Scientist: Let's start with the design as it stands and how it sits on its target. The target is a flavodoxin-like domain-containing protein from Gammaproteobacteria, a family whose members typically hold a flavin cofactor. The binder is a 91-residue minibinder.
Target sequence: MAKLNLVVGSMLGAAEYVADHVANLLEQAGHQTRIHNPAKLAEVLDDAGSILLVVTSTHGAGDVPDNLQPFAKDLAEQHPDLNSLKYGVIALGDSSYDTFCQGGKTLDRMLAECGASRIGERLDIDVTQHEIPEDAAEVWIRDWMTMIA
Starting binder sequence: SNYTAFERAQLYREGMRMARSFERRFNKAEAAGDTAEMEEMLDRIRHLTRNLVRVLALDEQAAAIEAFLKGTEDFGALDALALAIREKYLG

A model of the two together, with the target as the first chain:
Amino acid sequence: MAKLNLVVGSMLGAAEYVADHVANLLEQAGHQTRIHNPAKLAEVLDDAGSILLVVTSTHGAGDVPDNLQPFAKDLAEQHPDLNSLKYGVIALGDSSYDTFCQGGKTLDRMLAECGASRIGERLDIDVTQHEIPEDAAEVWIRDWMTMIA
Amino acid sequence: SNYTAFERAQLYREGMRMARSFERRFNKAEAAGDTAEMEEMLDRIRHLTRNLVRVLALDEQAAAIEAFLKGTEDFGALDALALAIREKYLG
């Protein structure tokens, strides 16, 4: 049994639905979850031993959505030592833009640069190919959670 | 004033894609008699509409849009929202 902190970024709610869905599946498997919306870096880091799961879309020219911007800004400014932090990333994007999934890619890179260890691969969900992004996230989370047990 | 024309167009496209997905899921749920899924899709379209009013600055249109949403158990809100966006940004 693990404890997971999910941080959510979306302008219109798409990542919230994905986060809610995967949190429910993690809890059905016996894990504890907490969803942060808006996310605050300090609250996530105060929960020692927890796993971080980033669930975010991309906004504009490759930016993280507004509700995740404070988390991303704090991460960039504080550059904390995350050598003990394990994480995963679910990115939503639209492949018709050059900045496909860039919000999730940026947070993935920033966490690794602070020393965090990614569990498995980042999931990039193309919303032009997945009418129900939760379905793609479900397939991924069932495999991903075998890596955190 | 907070978003560029590019960002507003991007948000509109995302919003309409999500709304059409919710509508298709609602119609499938209705055909299957799945009332829980029908209610979930109505909740999602209401939530999406409130987000679009906020990000596209449709405050003057918001009361009319919300009144329409409360008066319907279908996806007529999509048409009302599209009209409000056209009136604000296209004249």

Colleague: Everything we say here about structure or binding is a model's prediction, not a laboratory finding. In the modelled pose, binder helices 1 and 2 do most of the work. Binder Leu11, Met18, Leu48 and Leu52 all meet target Leu12, and Leu11 also reaches target Met11 and His59. Around that greasy centre, charged and polar side chains take over: Arg24 pairs with target Glu131, Arg25 and Arg44 with target Glu134, and Tyr3 hydrogen-bonds to target Asp66. Helix 4 stays clear of the target.

Scientist: First variant: Ala5→Arg, early in helix 1. Does it leave the binding affinity intact?

Colleague: Yes, predicted affinity is intact, and the starting design remains the current lead. Ala5 has no steady contact with the target, and neither does Arg5. Binder Glu7 loses its hydrogen bond to target His59, apparently at little cost. A long charged side chain that finds no partner probably has little to add.

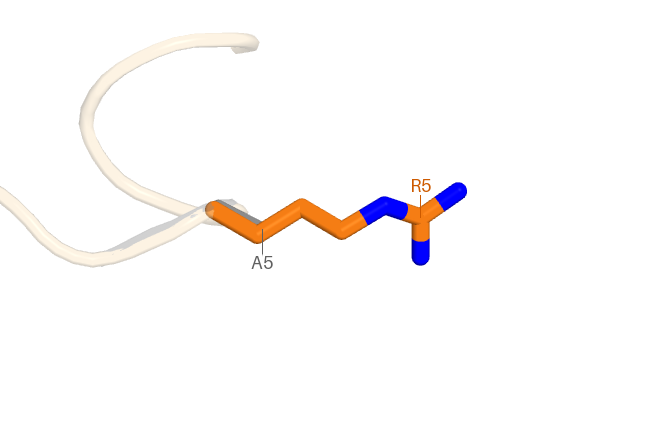
Binder Ala5→Arg in close-up, old side chain gray and new one orange, with no target residue near enough to be drawn. These views use one predicted model apiece and draw its polar contacts as dashes; some don't hold up in repeat predictions, and the text doesn't count them.

Scientist: What's the verdict on Ser21→Gln, further along helix 1?

Colleague: Neutral: binding is predicted to be unchanged, so the swap isn't kept. Ser21 hydrogen-bonds to the backbone of target Glu131 and packs against that residue. Gln21 does both and also touches target Ile132. The longer side chain is still polar, which probably explains why it fits without upsetting anything.

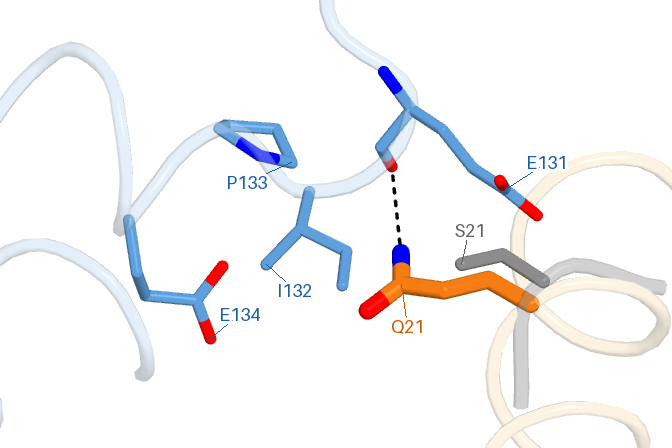
Binder Ser21→Gln beside target residues Glu131, Ile132, Pro133 and Glu134.

Scientist: Quick question: does Arg13→Tyr, in the first half of helix 1, make the binder bind better?

Colleague: No, predicted binding stays about the same, and the lead stands. Arg13 hydrogen-bonds to target Tyr97 and lies against it; Tyr13 keeps no steady contact. Meanwhile binder Arg17 picks up a salt bridge with target Asp94, while Glu7 loses its hydrogen bond to target His59. The new salt bridge may offset some of what is lost.

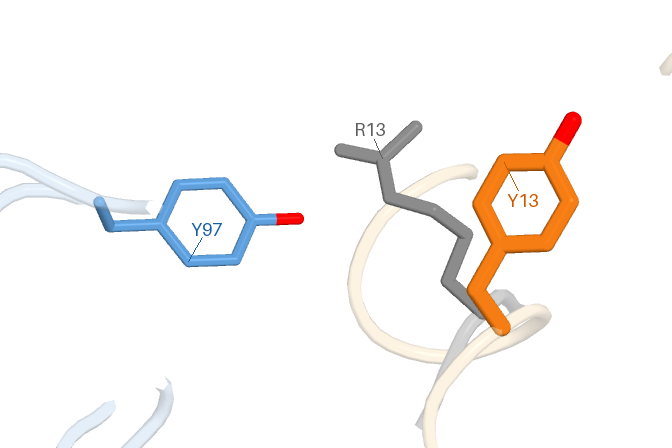
Binder Arg13→Tyr beside target Tyr97.

Scientist: Now helix 4, away from the interface. Does Asp79→Leu leave affinity intact?

Colleague: No, predicted affinity actually increases, so Leu79 is carried forward in a new current lead. Neither Asp79 nor Leu79 steadily touches the target. Elsewhere, binder His47 gains a hydrogen bond to target Glu16 and Val55 packs on target Met11, while Arg13 loses its hydrogen bond to target Tyr97. Those shifts don't clearly explain the gain. Leucine may suit the binder's own fold better than a charged residue does, but that is an inference.

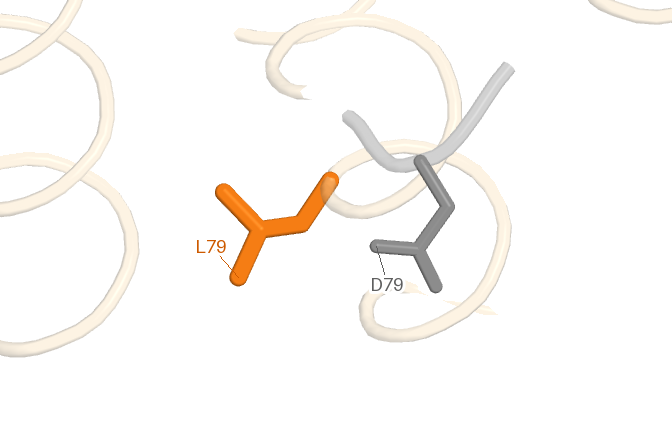
Binder Asp79→Leu, with the old binder laid onto the new pose and no target residue near enough to be drawn.

Scientist: On that lead, what's the verdict on Tyr12→Gln together with Ser21→Gln, both in helix 1?

Colleague: Neutral, with no predicted change in binding; neither swap is kept. Position 12 has no steady target contact before or after. Gln21 keeps the hydrogen bond to the backbone of target Glu131 and adds contact with target Ile132, but a second hydrogen bond, to Glu131 itself, goes. Binder Arg25 also loses its salt bridge with target Glu134. Gains and losses seem to balance.

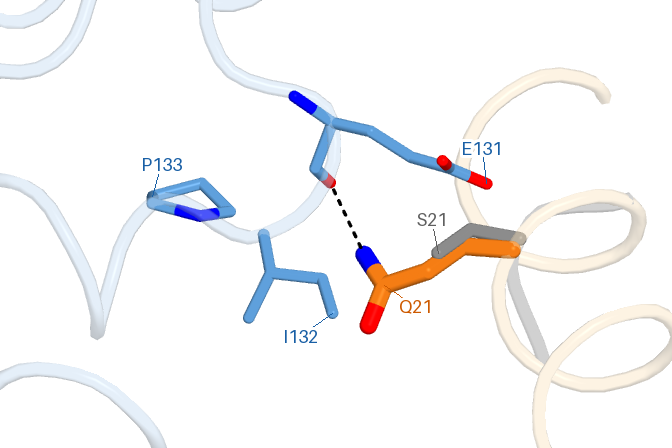
Binder Ser21→Gln beside target residues Glu131, Ile132 and Pro133.

Scientist: Quick question: does Ser21→Gln by itself, on this same lead, improve binding?

Colleague: No, the model puts binding at about the same level, and Ser21 stays. The local trade is the one we just saw: contact with target Ile132 gained, one hydrogen bond to target Glu131 lost. Arg25 again loses its salt bridge with target Glu134, and Tyr3 its hydrogen bond to target Asp66. Serine and glutamine are both polar, so the site plausibly accepts either.

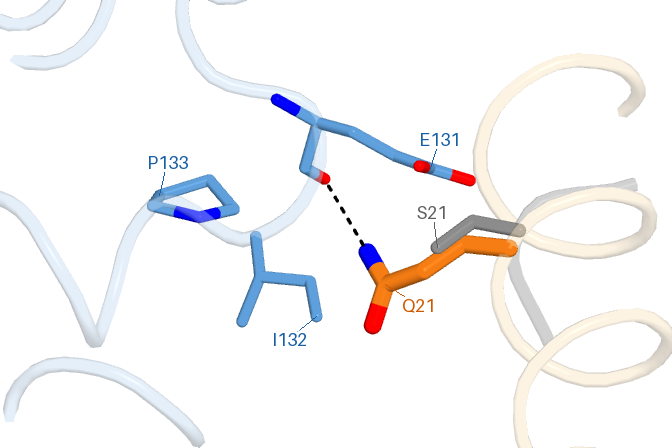
Binder Ser21→Gln, made alone on the Leu79 design, beside target residues Glu131, Ile132 and Pro133.

Scientist: Does pairing Arg17→Trp in helix 1 with Asn51→Ile in helix 2 leave affinity intact?

Colleague: No, predicted affinity drops, and both swaps are set aside. Trp17 touches more than Arg17 did, adding target Ala14 and Pro133 to Val127. Ile51 still packs on target Leu12 but gives up Asn51's hydrogen bond to that residue's backbone, and binder Leu52 loses its packing there too. A greasy side chain may suit position 51 poorly, though the pair can't show which swap does the harm.

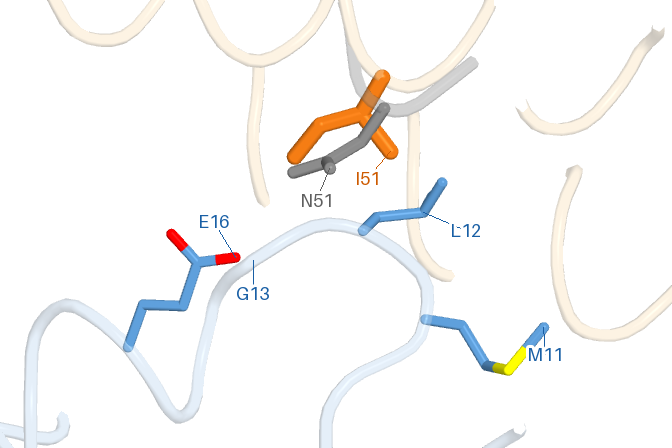
Binder Asn51→Ile beside target residues Met11, Leu12, Gly13 and Glu16.

Scientist: What's the verdict on Ser21→Gln with Tyr89→Leu, near the end of helix 4?

Colleague: Favourable: binding is predicted to improve, and both swaps join Leu79 in the current lead. Gln21 makes its familiar contacts with target Glu131 and Ile132. Position 89 doesn't steadily touch the target either way, and binder Val55 loses its packing on target Met11. Since Gln21 alone is neutral on the same background, the gain seems to need Leu89, perhaps through the binder's own fold. Leu89 alone is untested, and the contacts don't settle it.

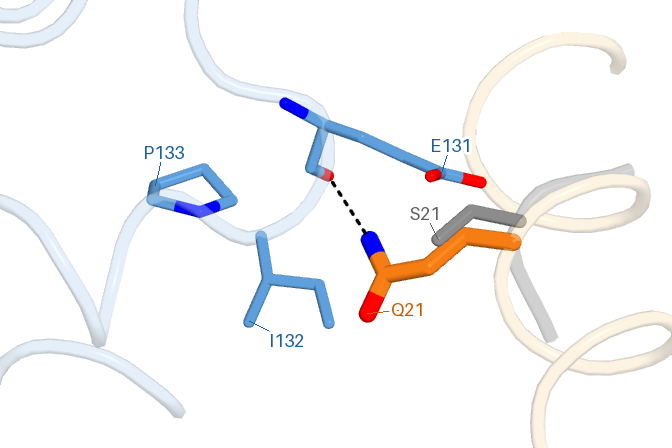
Binder Ser21→Gln, from the variant that also carries Tyr89→Leu, beside target residues Glu131, Ile132 and Pro133.

Scientist: Quick question: do Leu11→Thr and Arg13→Met, both in helix 1, make the binder bind better?

Colleague: No, it is predicted to bind worse, so the lead holds. Leu11 packs on target Met11, Leu12 and His59; Thr11 keeps only Leu12. Arg13 in this lead has a salt bridge with target Asp94 and a hydrogen bond to target Ser96, and Met13 just grazes target Tyr97. Arg13→Tyr was neutral earlier, which points towards the smaller, more polar Thr11, but the pair doesn't prove it.

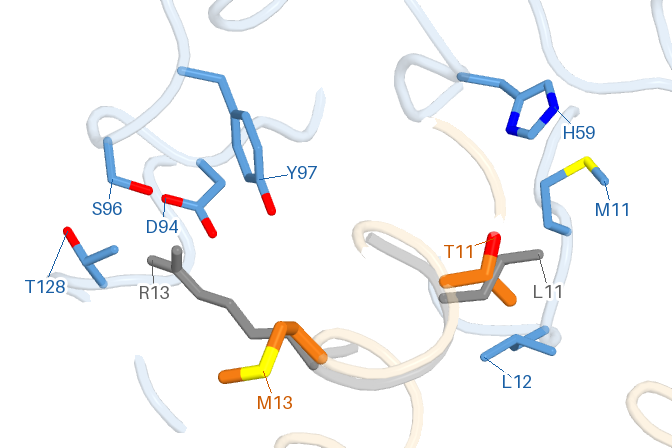
Binder Leu11→Thr and Arg13→Met beside target residues Met11, Leu12, His59, Asp94, Ser96, Tyr97 and Thr128.

Scientist: Does Arg54→Gln, towards the end of helix 2, leave affinity intact?

Colleague: Yes, affinity is expected to hold, and Arg54 stays in the lead. Arg54 hydrogen-bonds to the backbone of target Met11, whereas Gln54 makes no steady contact. That single polar link looks dispensable, probably because the neighbouring contacts carry the load.

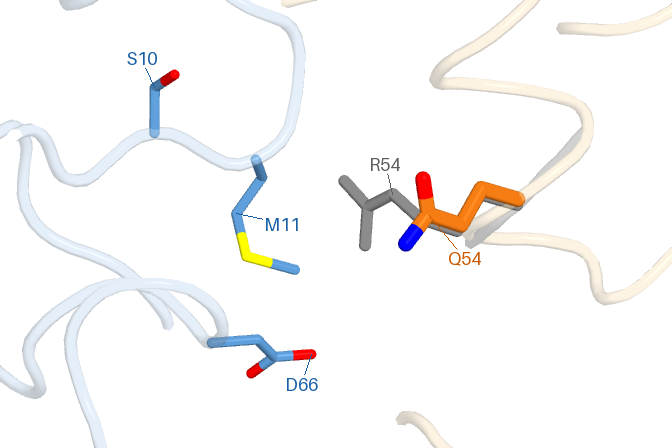
Binder Arg54→Gln beside target residues Ser10, Met11 and Asp66.

Scientist: What's the verdict on Arg24→Gln, late in helix 1?

Colleague: Neutral: the model sees binding as unchanged, and the lead keeps Arg24. Arg24 forms a salt bridge with target Glu131. Gln24 has no charge to offer and only skims that residue, while binder Gln21 stops packing on it. Opposite charges suit each other here, yet this pairing seems to contribute little on its own.

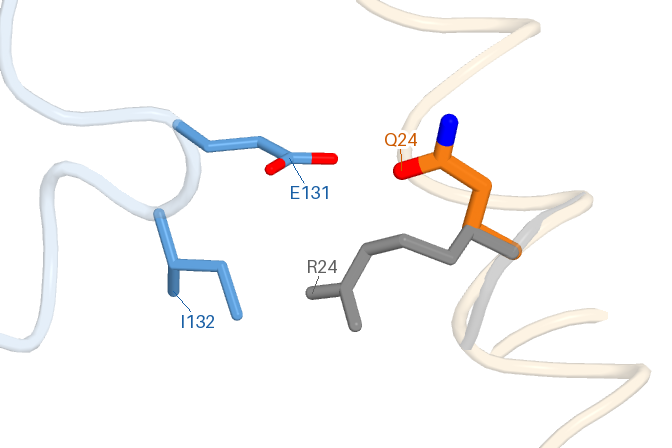
Binder Arg24→Gln beside target residues Glu131 and Ile132.

Scientist: Quick question: do Tyr3→Gly, in the opening loop, and Arg44→Phe, in helix 2, help binding?

Colleague: No, predicted binding is far worse, and neither swap is kept. Tyr3 packs on target Met11 and His59 and hydrogen-bonds to target Asp66; Arg44 packs on target Tyr17 and pairs with target Glu134. With both replaced, the model settles on no pose it trusts, so there are no new contacts to compare. Glycine has no side chain to replace tyrosine's, and phenylalanine can't pair with an acid. Either loss could matter, and the pair doesn't separate them.

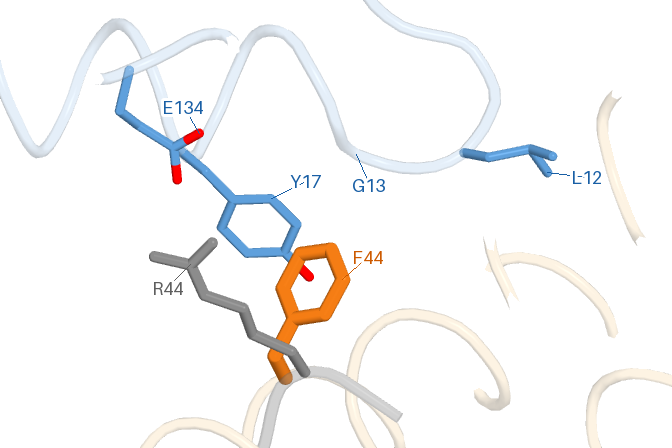
Binder Arg44→Phe, with the variant laid onto the earlier design's pose, beside target residues Leu12, Gly13, Tyr17 and Glu134.

Scientist: Does Arg13→Asn with Gly15→Ala, in helix 1, leave affinity intact?

Colleague: Yes, predicted affinity is intact, and the lead is unchanged. Asn13 gives up the salt bridge with target Asp94 and the hydrogen bond to target Ser96, leaving only a light touch on target Tyr97. Residue 15 makes slight contact with target Leu12 as glycine or alanine. As with Tyr13, losing arginine's charge here seems tolerable.

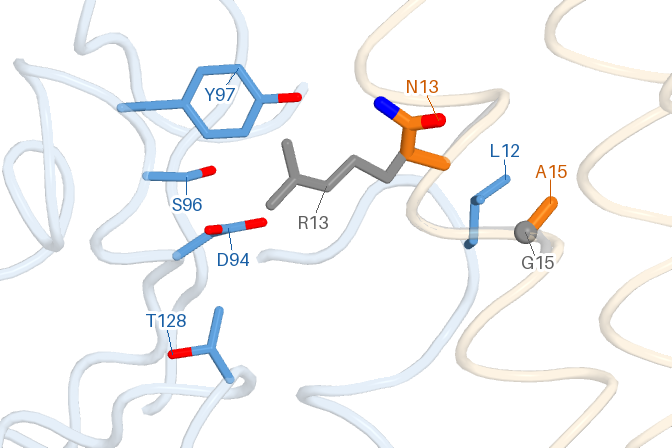
Binder Arg13→Asn and Gly15→Ala beside target residues Leu12, Asp94, Ser96, Tyr97 and Thr128.

Scientist: What's the verdict on Leu11→His in helix 1 plus Leu48→Val in helix 2?

Colleague: Unfavourable, with much weaker predicted binding; both leucines stay. His11 keeps target Met11 but loses Leu12 and His59, and Val48 hardly reaches target Leu12. Binder Met18 gains contact with target Tyr17, which doesn't make up for it. Both swaps thin out the greasy contact around Leu12, a likely reason for the drop, though their shares can't be separated.

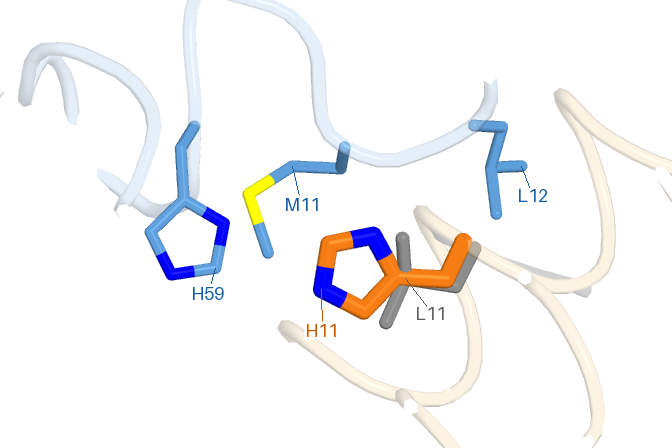
Binder Leu11→His beside target residues Met11, Leu12 and His59.

Scientist: Quick question: does Asn51→Ser, in helix 2, improve binding?

Colleague: No, binding is predicted to stay about the same, and Asn51 remains. Ser51 still packs on target Leu12 but loses the hydrogen bond to its backbone. So that bond alone doesn't seem decisive, and a smaller polar side chain appears acceptable.

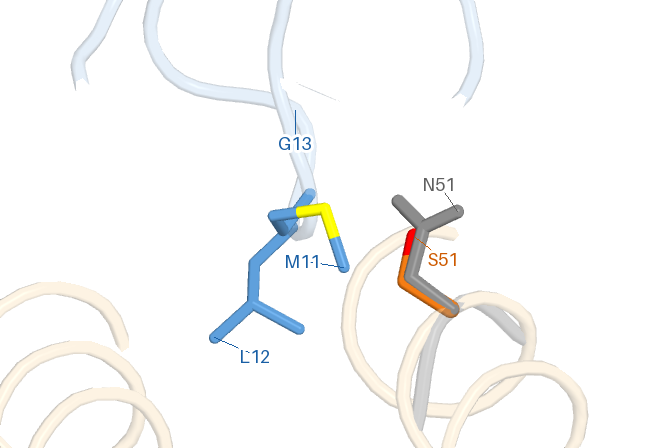
Binder Asn51→Ser beside target residues Met11, Leu12 and Gly13.

Scientist: Does Leu52→Trp, next door in helix 2, leave affinity intact?

Colleague: No, predicted affinity drops, and Leu52 stays. Leucine and tryptophan both pack on target Leu12, so the contacts alone don't explain the loss. Tryptophan is much bulkier, and it may simply be too large for the space.

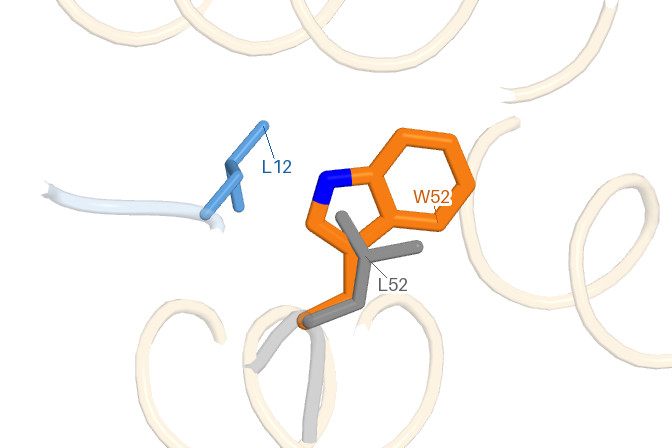
Binder Leu52→Trp beside target Leu12.

Scientist: What's the verdict on Arg25→Trp in helix 1 with Leu48→Val in helix 2?

Colleague: Unfavourable: the model has binding far weaker, and the lead survives. Trp25 packs on target Ile132 just as Arg25 does, but binder Gln21 loses its contact there. Val48 again only brushes target Leu12, along with Tyr17. The shorter Val48 is a plausible culprit, as it also features in the other sharply weaker pair with His11, but it is never tested alone.

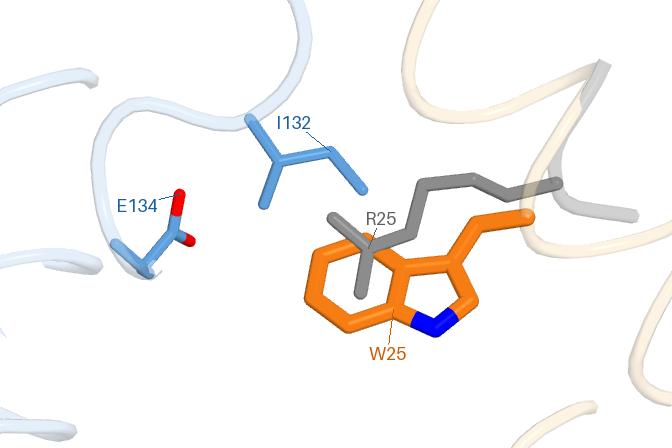
Binder Arg25→Trp beside target residues Ile132 and Glu134.

Scientist: So which design finishes as the overall best?

Colleague: The one carrying Ser21→Gln, Asp79→Leu and Tyr89→Leu, predicted to bind far better than the start.
Final binder sequence: SNYTAFERAQLYREGMRMARQFERRFNKAEAAGDTAEMEEMLDRIRHLTRNLVRVLALDEQAAAIEAFLKGTEDFGALLALALAIREKLLG

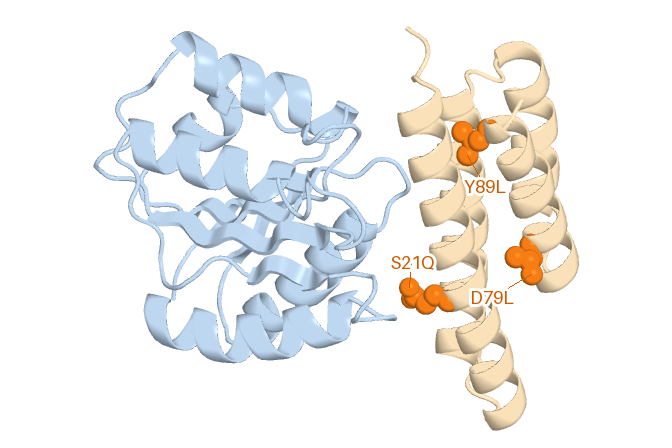
The whole final complex, target pale blue and binder pale orange, with the side chains that differ from the start as orange spheres.

Scientist: What, then, does this target want from a binder?

Colleague: The predictions favor a greasy core on target Met11 and Leu12, built from leucines at binder positions 11, 48 and 52. Avoid polar replacements at 11 and tryptophan at 52; trimming 48 to valine looks risky, though the evidence at 11 and 48 comes only from pairs. Keep Tyr3 and Arg44 together, since losing both costs the modelled pose, even if we can't say which matters more.

Around that core, position 21 accepts serine or glutamine, and position 51 accepts asparagine or serine, with isoleucine doubtful. Arginines at 13, 24 and 54 suit the acids and exposed backbone they meet, but each can be replaced without a clear predicted loss. Extra contact is no guarantee either, as the pair with Trp17 shows. Finally, look beyond the interface: leucine at 79 helps without touching the target, and leucine at 89 probably does too, though it is only seen alongside Gln21.